Designing a nanobody against a GntR C-terminal domain

An arginine set among acidic side chains marked the binding site on this target, a GntR C-terminal domain-containing protein from Actinomycetes. A proline and several leucines gave the same helical surface a hydrophobic side. Every structure and change in binding described here was computed, not measured.

Target: MRGALERLAAELALPRLAGDVSRLEEHTEGMRRAAAAEDVDAQARHGVAFHREIVRAAGNAFLITNWESLAVELWTHLSLTRVRTGLHENARDHEPIIEAFRRRDPDVGRLLQLHILGYAHEPIGAS

Starting nanobody: QVQLQESGGGLVQPGGSLRLSCTASESNVGIYLWGWYRQISGKERELVARIYISVNYDDYSDSVKGRFTITRDNTKNTVYLQMNSLKRGDTAVYYCNARYYSSGQADKIWGQGTQVTVSS

Backbone model:
Amino acid sequence: MRGALERLAAELALPRLAGDVSRLEEHTEGMRRAAAAEDVDAQARHGVAFHREIVRAAGNAFLITNWESLAVELWTHLSLTRVRTGLHENARDHEPIIEAFRRRDPDVGRLLQLHILGYAHEPIGAS
Amino acid sequence: QVQLQESGGGLVQPGGSLRLSCTASESNVGIYLWGWYRQISGKERELVARIYISVNYDDYSDSVKGRFTITRDNTKNTVYLQMNSLKRGDTAVYYCNARYYSSGQADKIWGQGTQVTVSS
Repeated sequence: MRGALERLAAELALPRLAGDVSRLEEHTEGMRRAAAAEDVDAQARHGVAFHREIVRAAGNAFLITNWESLAVELWTHLSLTRVRTGLHENARDHEPIIEAFRRRDPDVGRLLQLHILGYAHEPIGAS
Repeated sequence: QVQLQESGGGLVQPGGSLRLSCTASESNVGIYLWGWYRQISGKERELVARIYISVNYDDYSDSVKGRFTITRDNTKNTVYLQMNSLKRGDTAVYYCNARYYSSGQADKIWGQGTQVTVSS
């Protein structure tokens, strides 16, 4: 469900975010600092805020409301606590998303969806 | 089960070139991101290059930009790493990595590695 909501949100947000990715960049910088500090809580907060900016930029209250009901922070935190060495990789994984917005890539929604599916398969219990 | 097979490693002189290839054992497994990583003796495994399947994005470590090129052939389930202007510091075991989607889940798999040695 999260992947489908954020894919649609990214597609709707593309015109607005392509013009100004600065809020997304603030959160990826926050994720890098959190990785350097080994601060899982801070990285989870910045990671969630990154995705929230995309959902908010879509400009649709229904999407925001449904997205907020998904407990995204809890799932993000659980994924990160199982793979400490993944904090730097997690931060780096957000850069292609920013570049896709900046270049107005029509596949940004699919990229975001695949990124979200990757959280489900961190080494903590994928089978 | 998906397995990755690397090839193309070997011994080369400084300034030389090698082309690595990596092939997935299963078609239709939904690979969406290929990566090349390396492990220099005594150091942790590090990213060299990666390429997405469905978006126009590839990424390189600073140490290889301009010298290495990652490409893919989706019809052969294969990723390549062209390594030009090789330096002694490029000596490492090179590992292929794939992120793939299967049965509603995303997962990662590593190859066995192939040795690249740059020596005069």

Numbering runs sequentially along each chain, without an antibody scheme. At the start, binder Leu47, Arg50 and Asp59 surrounded that arginine, target Arg92, while binder Arg99 paired with target Glu89 and Asp93. The binder's CDR2 loop covered target Pro96 and Leu111, CDR1 reached target Leu114, and CDR3 reached target Leu117. Each design was made from the best so far, the incumbent, and compared with it.

1. Tyrosine in place of Asn56 and serine in place of Gln105 left predicted binding about the same. The old residues had only grazed target Asp105 and Ser127, whereas the new ones rested against target Arg103 and His121, respectively. Closer contact brought no evident benefit, and the starting design remained the incumbent.

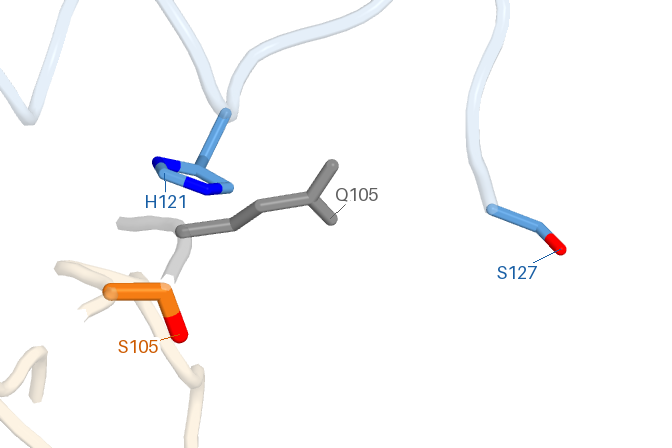
Serine in place of binder Gln105 is shown with target His121 and Ser127 (old side chain gray, new orange, target residues blue). These views use one predicted model apiece and draw its polar contacts as dashes; the text counts only contacts that most of the models share.

2. Isoleucine in place of Val55, with aspartate in place of Asn56, was predicted to boost binding. The larger Ile55 kept valine's contact with target Leu111 and also reached target Asp105. Asp56 formed a salt bridge and a backbone hydrogen bond with target Arg103, while binder Tyr37 gained a hydrogen bond to target Glu89. Fuller packing or charge pairing may have helped, and both mutations were carried forward.

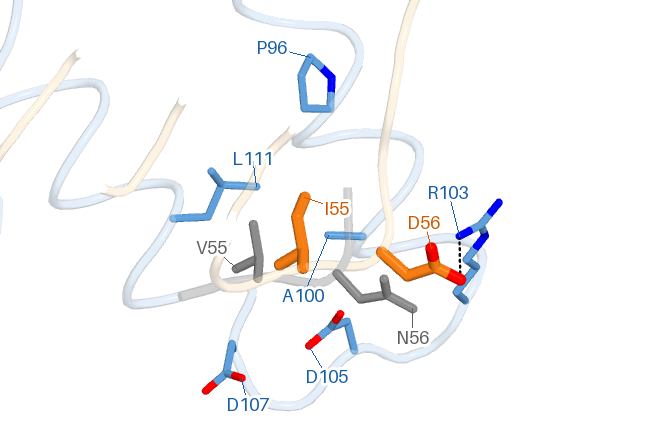
Isoleucine and aspartate in place of binder Val55 and Asn56 appear with target Arg103, Asp105 and Leu111.

3. A design with methionine in place of Tyr32, glutamate in place of Asp59 and tyrosine in place of Ala106 greatly underperformed in silico. The original residues had touched target Leu114, paired with target Arg92 and touched target Leu117, respectively. No reliable complex emerged, so the cause was unclear, and the incumbent stayed.

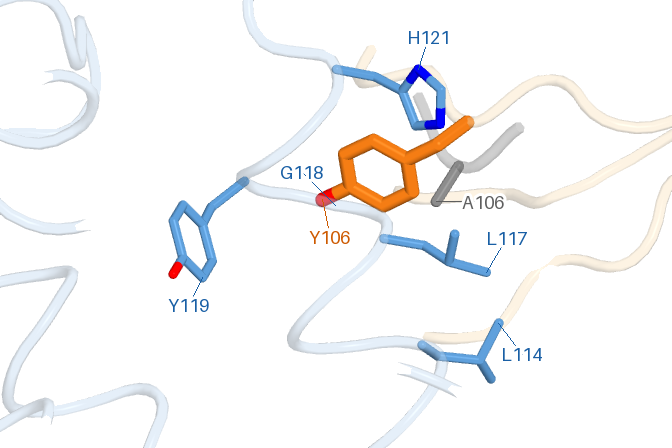
Tyrosine in place of binder Ala106 is overlaid on the incumbent's pose, with target Leu114, Leu117 and Gly118.

4. The predicted effect of aspartate in place of Arg50, phenylalanine in place of Tyr57 and glutamate in place of Tyr101 was negative. Arg50 had paired with target Asp93 and, despite their like charges, lain against target Arg92 and hydrogen-bonded to its backbone. Asp50 offered only a salt bridge to that arginine. Phe57 lost target Glu95, Glu101 lost target Leu117, and binder Asp56 released target Arg103. These losses apparently outweighed the new attraction, and nothing was kept.

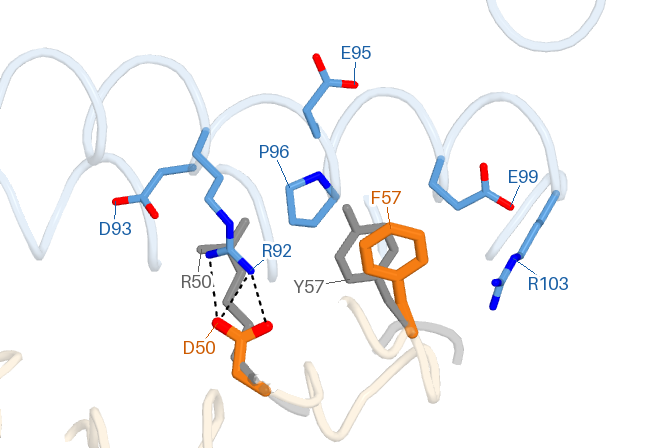
Aspartate and phenylalanine in place of binder Arg50 and Tyr57 appear with target Arg92, Asp93, Glu95 and Pro96.

5. Glutamine in place of Arg50, asparagine in place of Gln105 and arginine in place of Lys108 were together predicted to diminish binding. Neutral Gln50 only brushed target Arg92 and lacked the salt bridge to target Asp93. Asn105 left target His121, and Arg108 paired with target Glu89 instead of Glu122. Removing Arg50 was a plausible cost, although binder Asp56 again lost its bonds to target Arg103. The incumbent held.

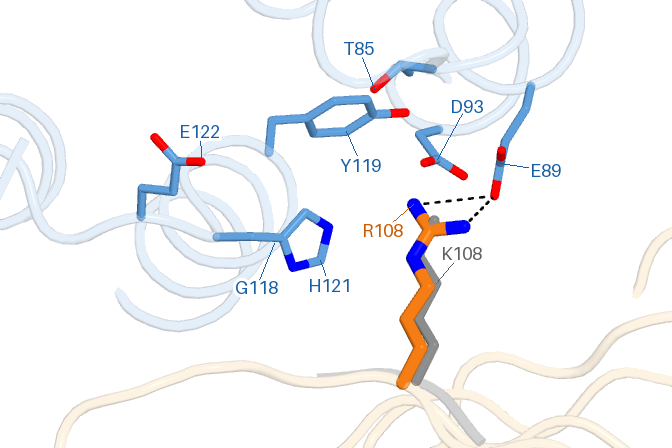
Arginine in place of binder Lys108 is shown with target Glu89, Asp93 and Glu122.

6. With asparagine in place of Tyr32, asparagine in place of Asp59 and histidine in place of Lys108, the predicted effect was strongly negative. The nanobody could not be placed with confidence, and the design was dropped. Removing the ring beside target Leu114 and the charges paired with target Arg92 and Glu122 could each have contributed.

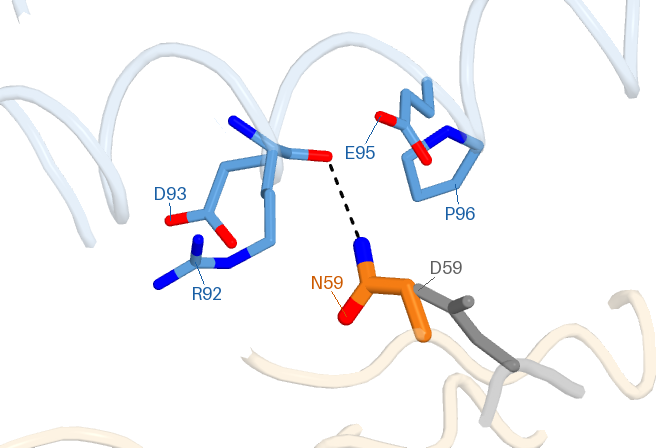
Asparagine in place of binder Asp59 is shown with target Arg92, Asp93 and Glu95.

7. Phenylalanine in place of Tyr32 and tryptophan in place of Tyr52 were predicted to diminish binding sharply. Both rings kept their partners: target Leu114 for Phe32, and target Pro96 and Leu111 for Trp52. Elsewhere, binder Asp56 and Asp59 lost their salt bridges to target Arg103 and Arg92, and binder Ile55 left target Asp105. This suggested a wider shift of the interface that the local contacts did not explain. The incumbent was unchanged.

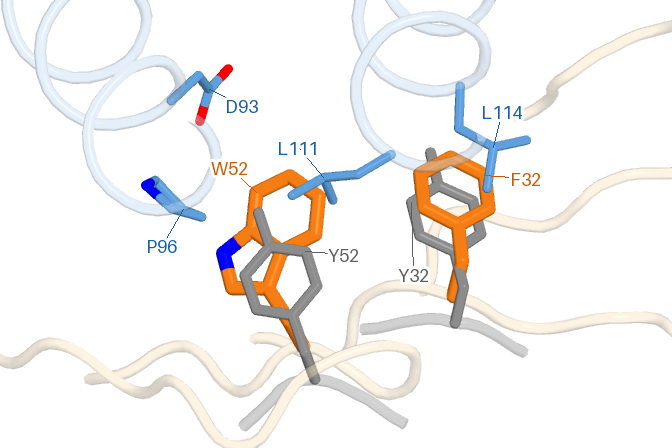
Phenylalanine and tryptophan in place of binder Tyr32 and Tyr52 appear with target Pro96, Leu111 and Leu114.

8. The design with phenylalanine in place of Tyr32 and tyrosine in place of binder Asp107 underperformed in silico. Phe32 still touched target Leu114, Tyr107 reached target Pro123 where aspartate had lacked a partner, and binder Lys108 gained a salt bridge to target Glu89. The contacts did not account for the decline, and the design was set aside.

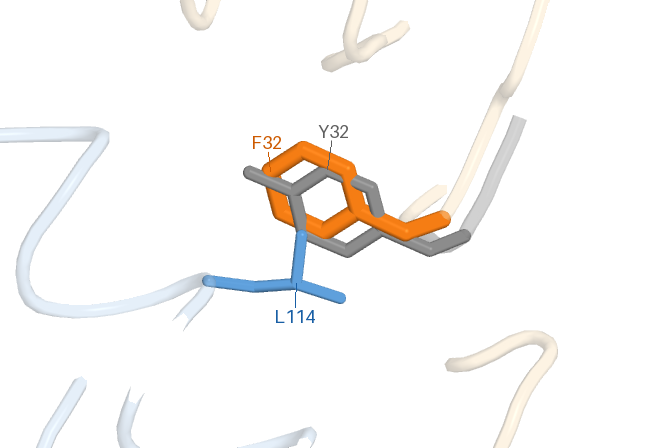
Phenylalanine in place of binder Tyr32 is shown with target Leu114.

9. Combining aspartate in place of Gly30, tryptophan in place of Tyr52, glutamate in place of Ser103 and valine in place of Ala106 gave a design that outperformed the incumbent in silico. Asp30 paired with target Arg110 from a previously idle position, and Val106 extended alanine's contact with target Leu117 to Gly118. Trp52 kept target Pro96 but left Leu111, while position 103 of the binder still had no partner. Binder Arg50 gained a salt bridge to target Glu89, and target Arg103 exchanged its bonds with binder Asp56 for a backbone hydrogen bond with binder Ile55. The new charge pairs and packing may have helped, but no mutation could be credited alone. All four were carried forward.

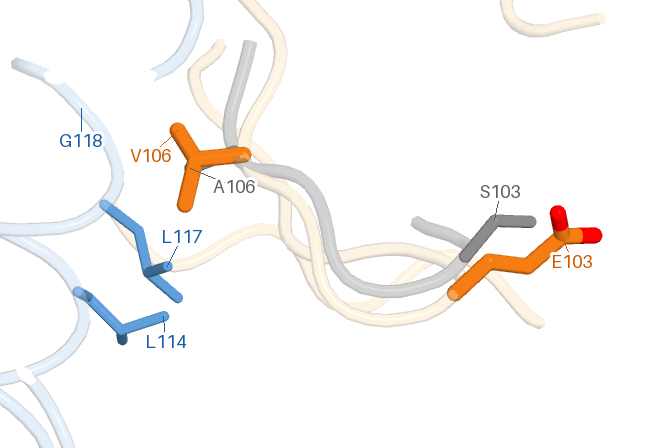
Glutamate and valine in place of binder Ser103 and Ala106 appear with target Leu114, Leu117 and Gly118.

10. Serine in place of Ile55 and aspartate in place of Tyr57 had a strongly negative predicted effect. Ile55 had covered target Pro96, Asp105 and Leu111, and Tyr57 had lain on target Pro96 and Glu99. No dependable binding mode remained, perhaps because hydrophobic surface was removed and an acid was brought toward a glutamate. Neither mutation was kept.

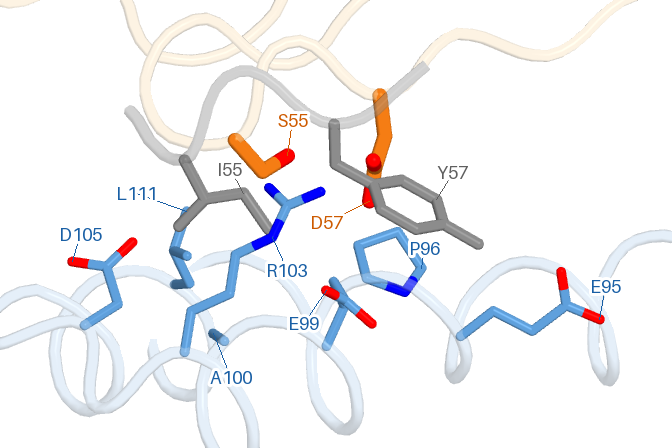
Serine and aspartate in place of binder Ile55 and Tyr57 appear with target Pro96, Glu99 and Leu111.

11. With valine in place of Tyr32 and asparagine in place of Asp59, the design underperformed badly in silico. Val32 still touched target Leu114, but Asn59 traded the salt bridge with target Arg92 for a hydrogen bond to target Glu95. Binder Tyr60 also lost its backbone hydrogen bond to that arginine, and binder Tyr101 left target Leu117. A looser hold on the arginine was a likely contributor, though valine's share was unknown. The incumbent stayed.

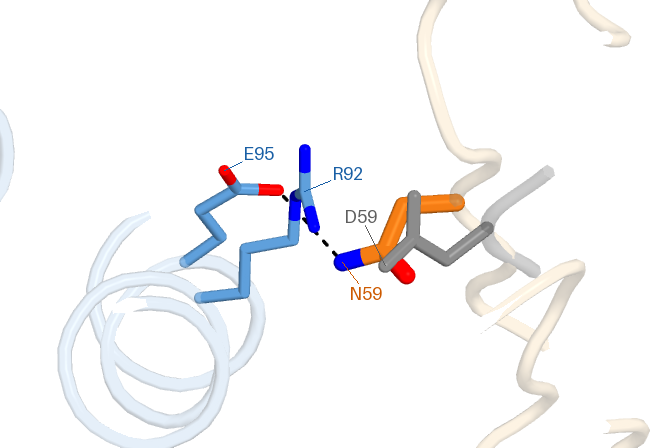
Asparagine in place of binder Asp59 is shown with target Arg92 and Glu95.

12. Aspartate in place of Tyr57, glycine in place of Arg99 and glycine in place of Lys108 were predicted to diminish binding greatly. The modelled complex was too uncertain to interpret. Since Lys108 had only skimmed target Thr85, the likelier costs were the ring on target Pro96 and Glu99 and the salt bridges to target Glu89 and Asp93. The design was discarded.

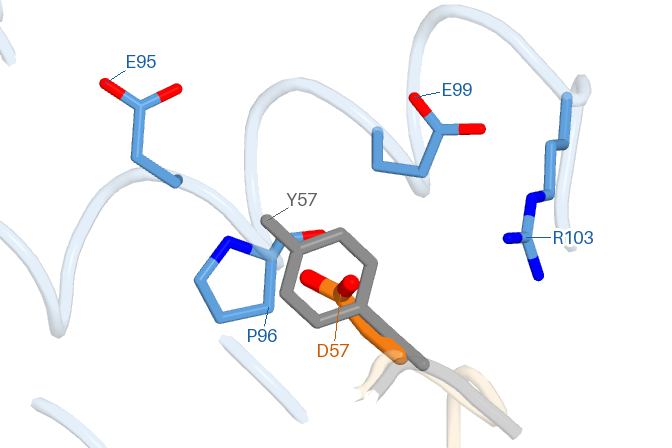
Aspartate in place of binder Tyr57 is overlaid on the incumbent's pose, with target Glu95, Pro96 and Glu99.

13. For phenylalanine in place of Tyr32, methionine in place of Trp34 and leucine in place of Asp58, the predicted effect was positive. Phe32 met target Leu114 as tyrosine had, and the other two positions made no lasting target contact before or after. Binder Ser54 gained a hydrogen bond to target Asp107, hinting at an indirect effect on loop shape. Phe32 had also appeared in designs 7 and 8, so its value, if any, seemed to depend on context. All three mutations joined the incumbent.

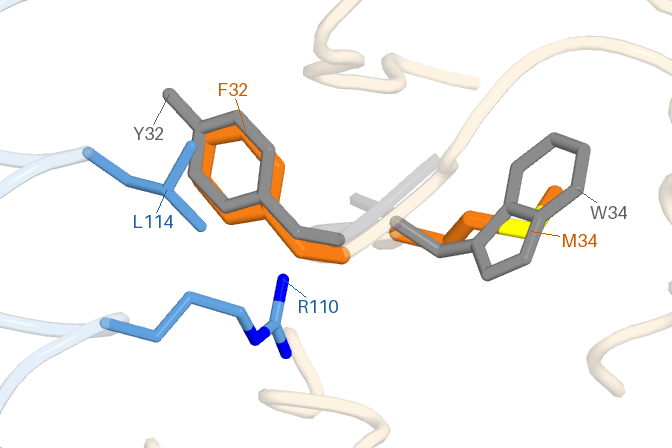
Phenylalanine and methionine in place of binder Tyr32 and Trp34 appear with target Leu114.

14. A design carrying tryptophan in place of Asp30, asparagine in place of Ser54 and lysine in place of Tyr57 underperformed by a wide margin in silico. The replaced residues had supplied the salt bridge to target Arg110, the hydrogen bond to target Asp107, and packing across target Glu95, Pro96 and Glu99. Although lysine might seem suited to those glutamates, no trustworthy pose emerged. The losses could not be separated, and the incumbent held.

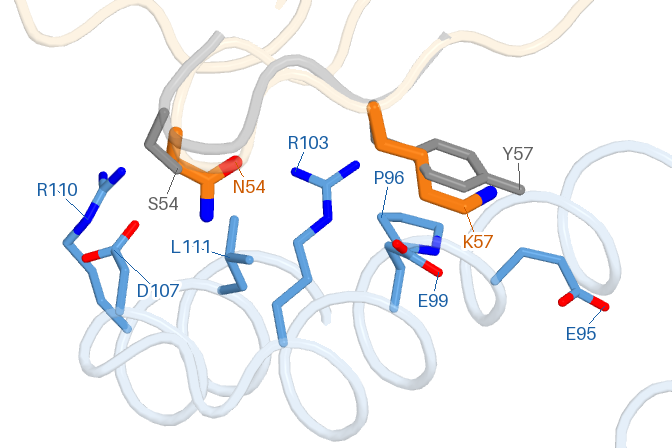
Asparagine and lysine in place of binder Ser54 and Tyr57 are overlaid on the incumbent's pose, with target Pro96, Glu99 and Asp107.

15. Phenylalanine in place of Tyr101, arginine in place of Ser102 and tyrosine in place of binder Asp107 had a roughly neutral predicted effect. Phe101 preserved the contact with target Leu114 and Leu117, suggesting that the hydroxyl mattered little. The other two positions stayed unengaged, and nothing was adopted.

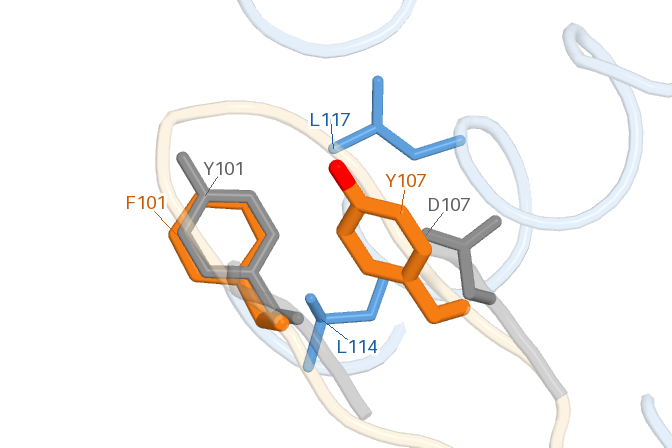
Phenylalanine and tyrosine in place of binder Tyr101 and Asp107 appear with target Leu114 and Leu117.

16. With isoleucine in place of Val29, isoleucine in place of Tyr100 and arginine in place of Gln105, the design roughly matched the incumbent in silico. None of the old residues had steadily contacted the target, and of the new ones only Arg105 did, against target His121. As in design 1, reaching that histidine brought no apparent gain, and the incumbent remained.

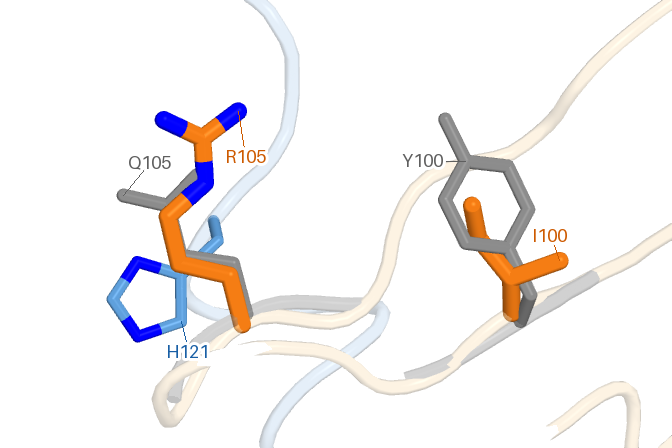
Isoleucine and arginine in place of binder Tyr100 and Gln105 appear with target His121.

Design 13 was the best overall and far outperformed the start in silico, with a confidently modelled interface. It had accumulated Asp30, Phe32, Met34, Trp52, Ile55, Asp56, Leu58, Glu103 and Val106.

Final nanobody: QVQLQESGGGLVQPGGSLRLSCTASESNVDIFLMGWYRQISGKERELVARIWISIDYLDYSDSVKGRFTITRDNTKNTVYLQMNSLKRGDTAVYYCNARYYSEGQVDKIWGQGTQVTVSS

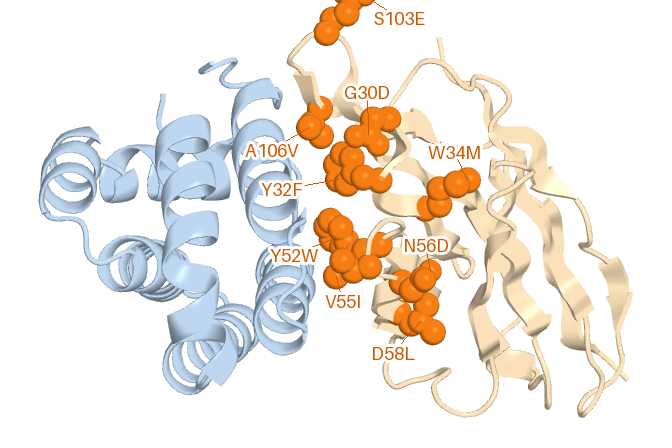
The whole final complex shows the target in pale blue and the binder in pale orange, with side chains that differ from the start as orange spheres.

The predictions favored a binder that matched the target's charges. Binder Asp59 faced target Arg92, binder Asp30 faced target Arg110, and binder Arg50 and Arg99 faced target Glu89 and Asp93. Binder Tyr37 and Ser54 added hydrogen bonds to target Glu89 and Asp107. They also favored aromatic or branched hydrophobic side chains: binder Trp52, Ile55 and Tyr57 around target Pro96, and binder Phe32, Tyr101 and Val106 over the patch formed by target Leu114 and Leu117.

Because mutations always came in groups, each positional preference remained an inference. With that caution, the predictions favored keeping a ring at binder position 32, and argued against removing the charges at binder positions 50, 59 and 99, putting a small polar residue at 55, or placing a charged one at 57.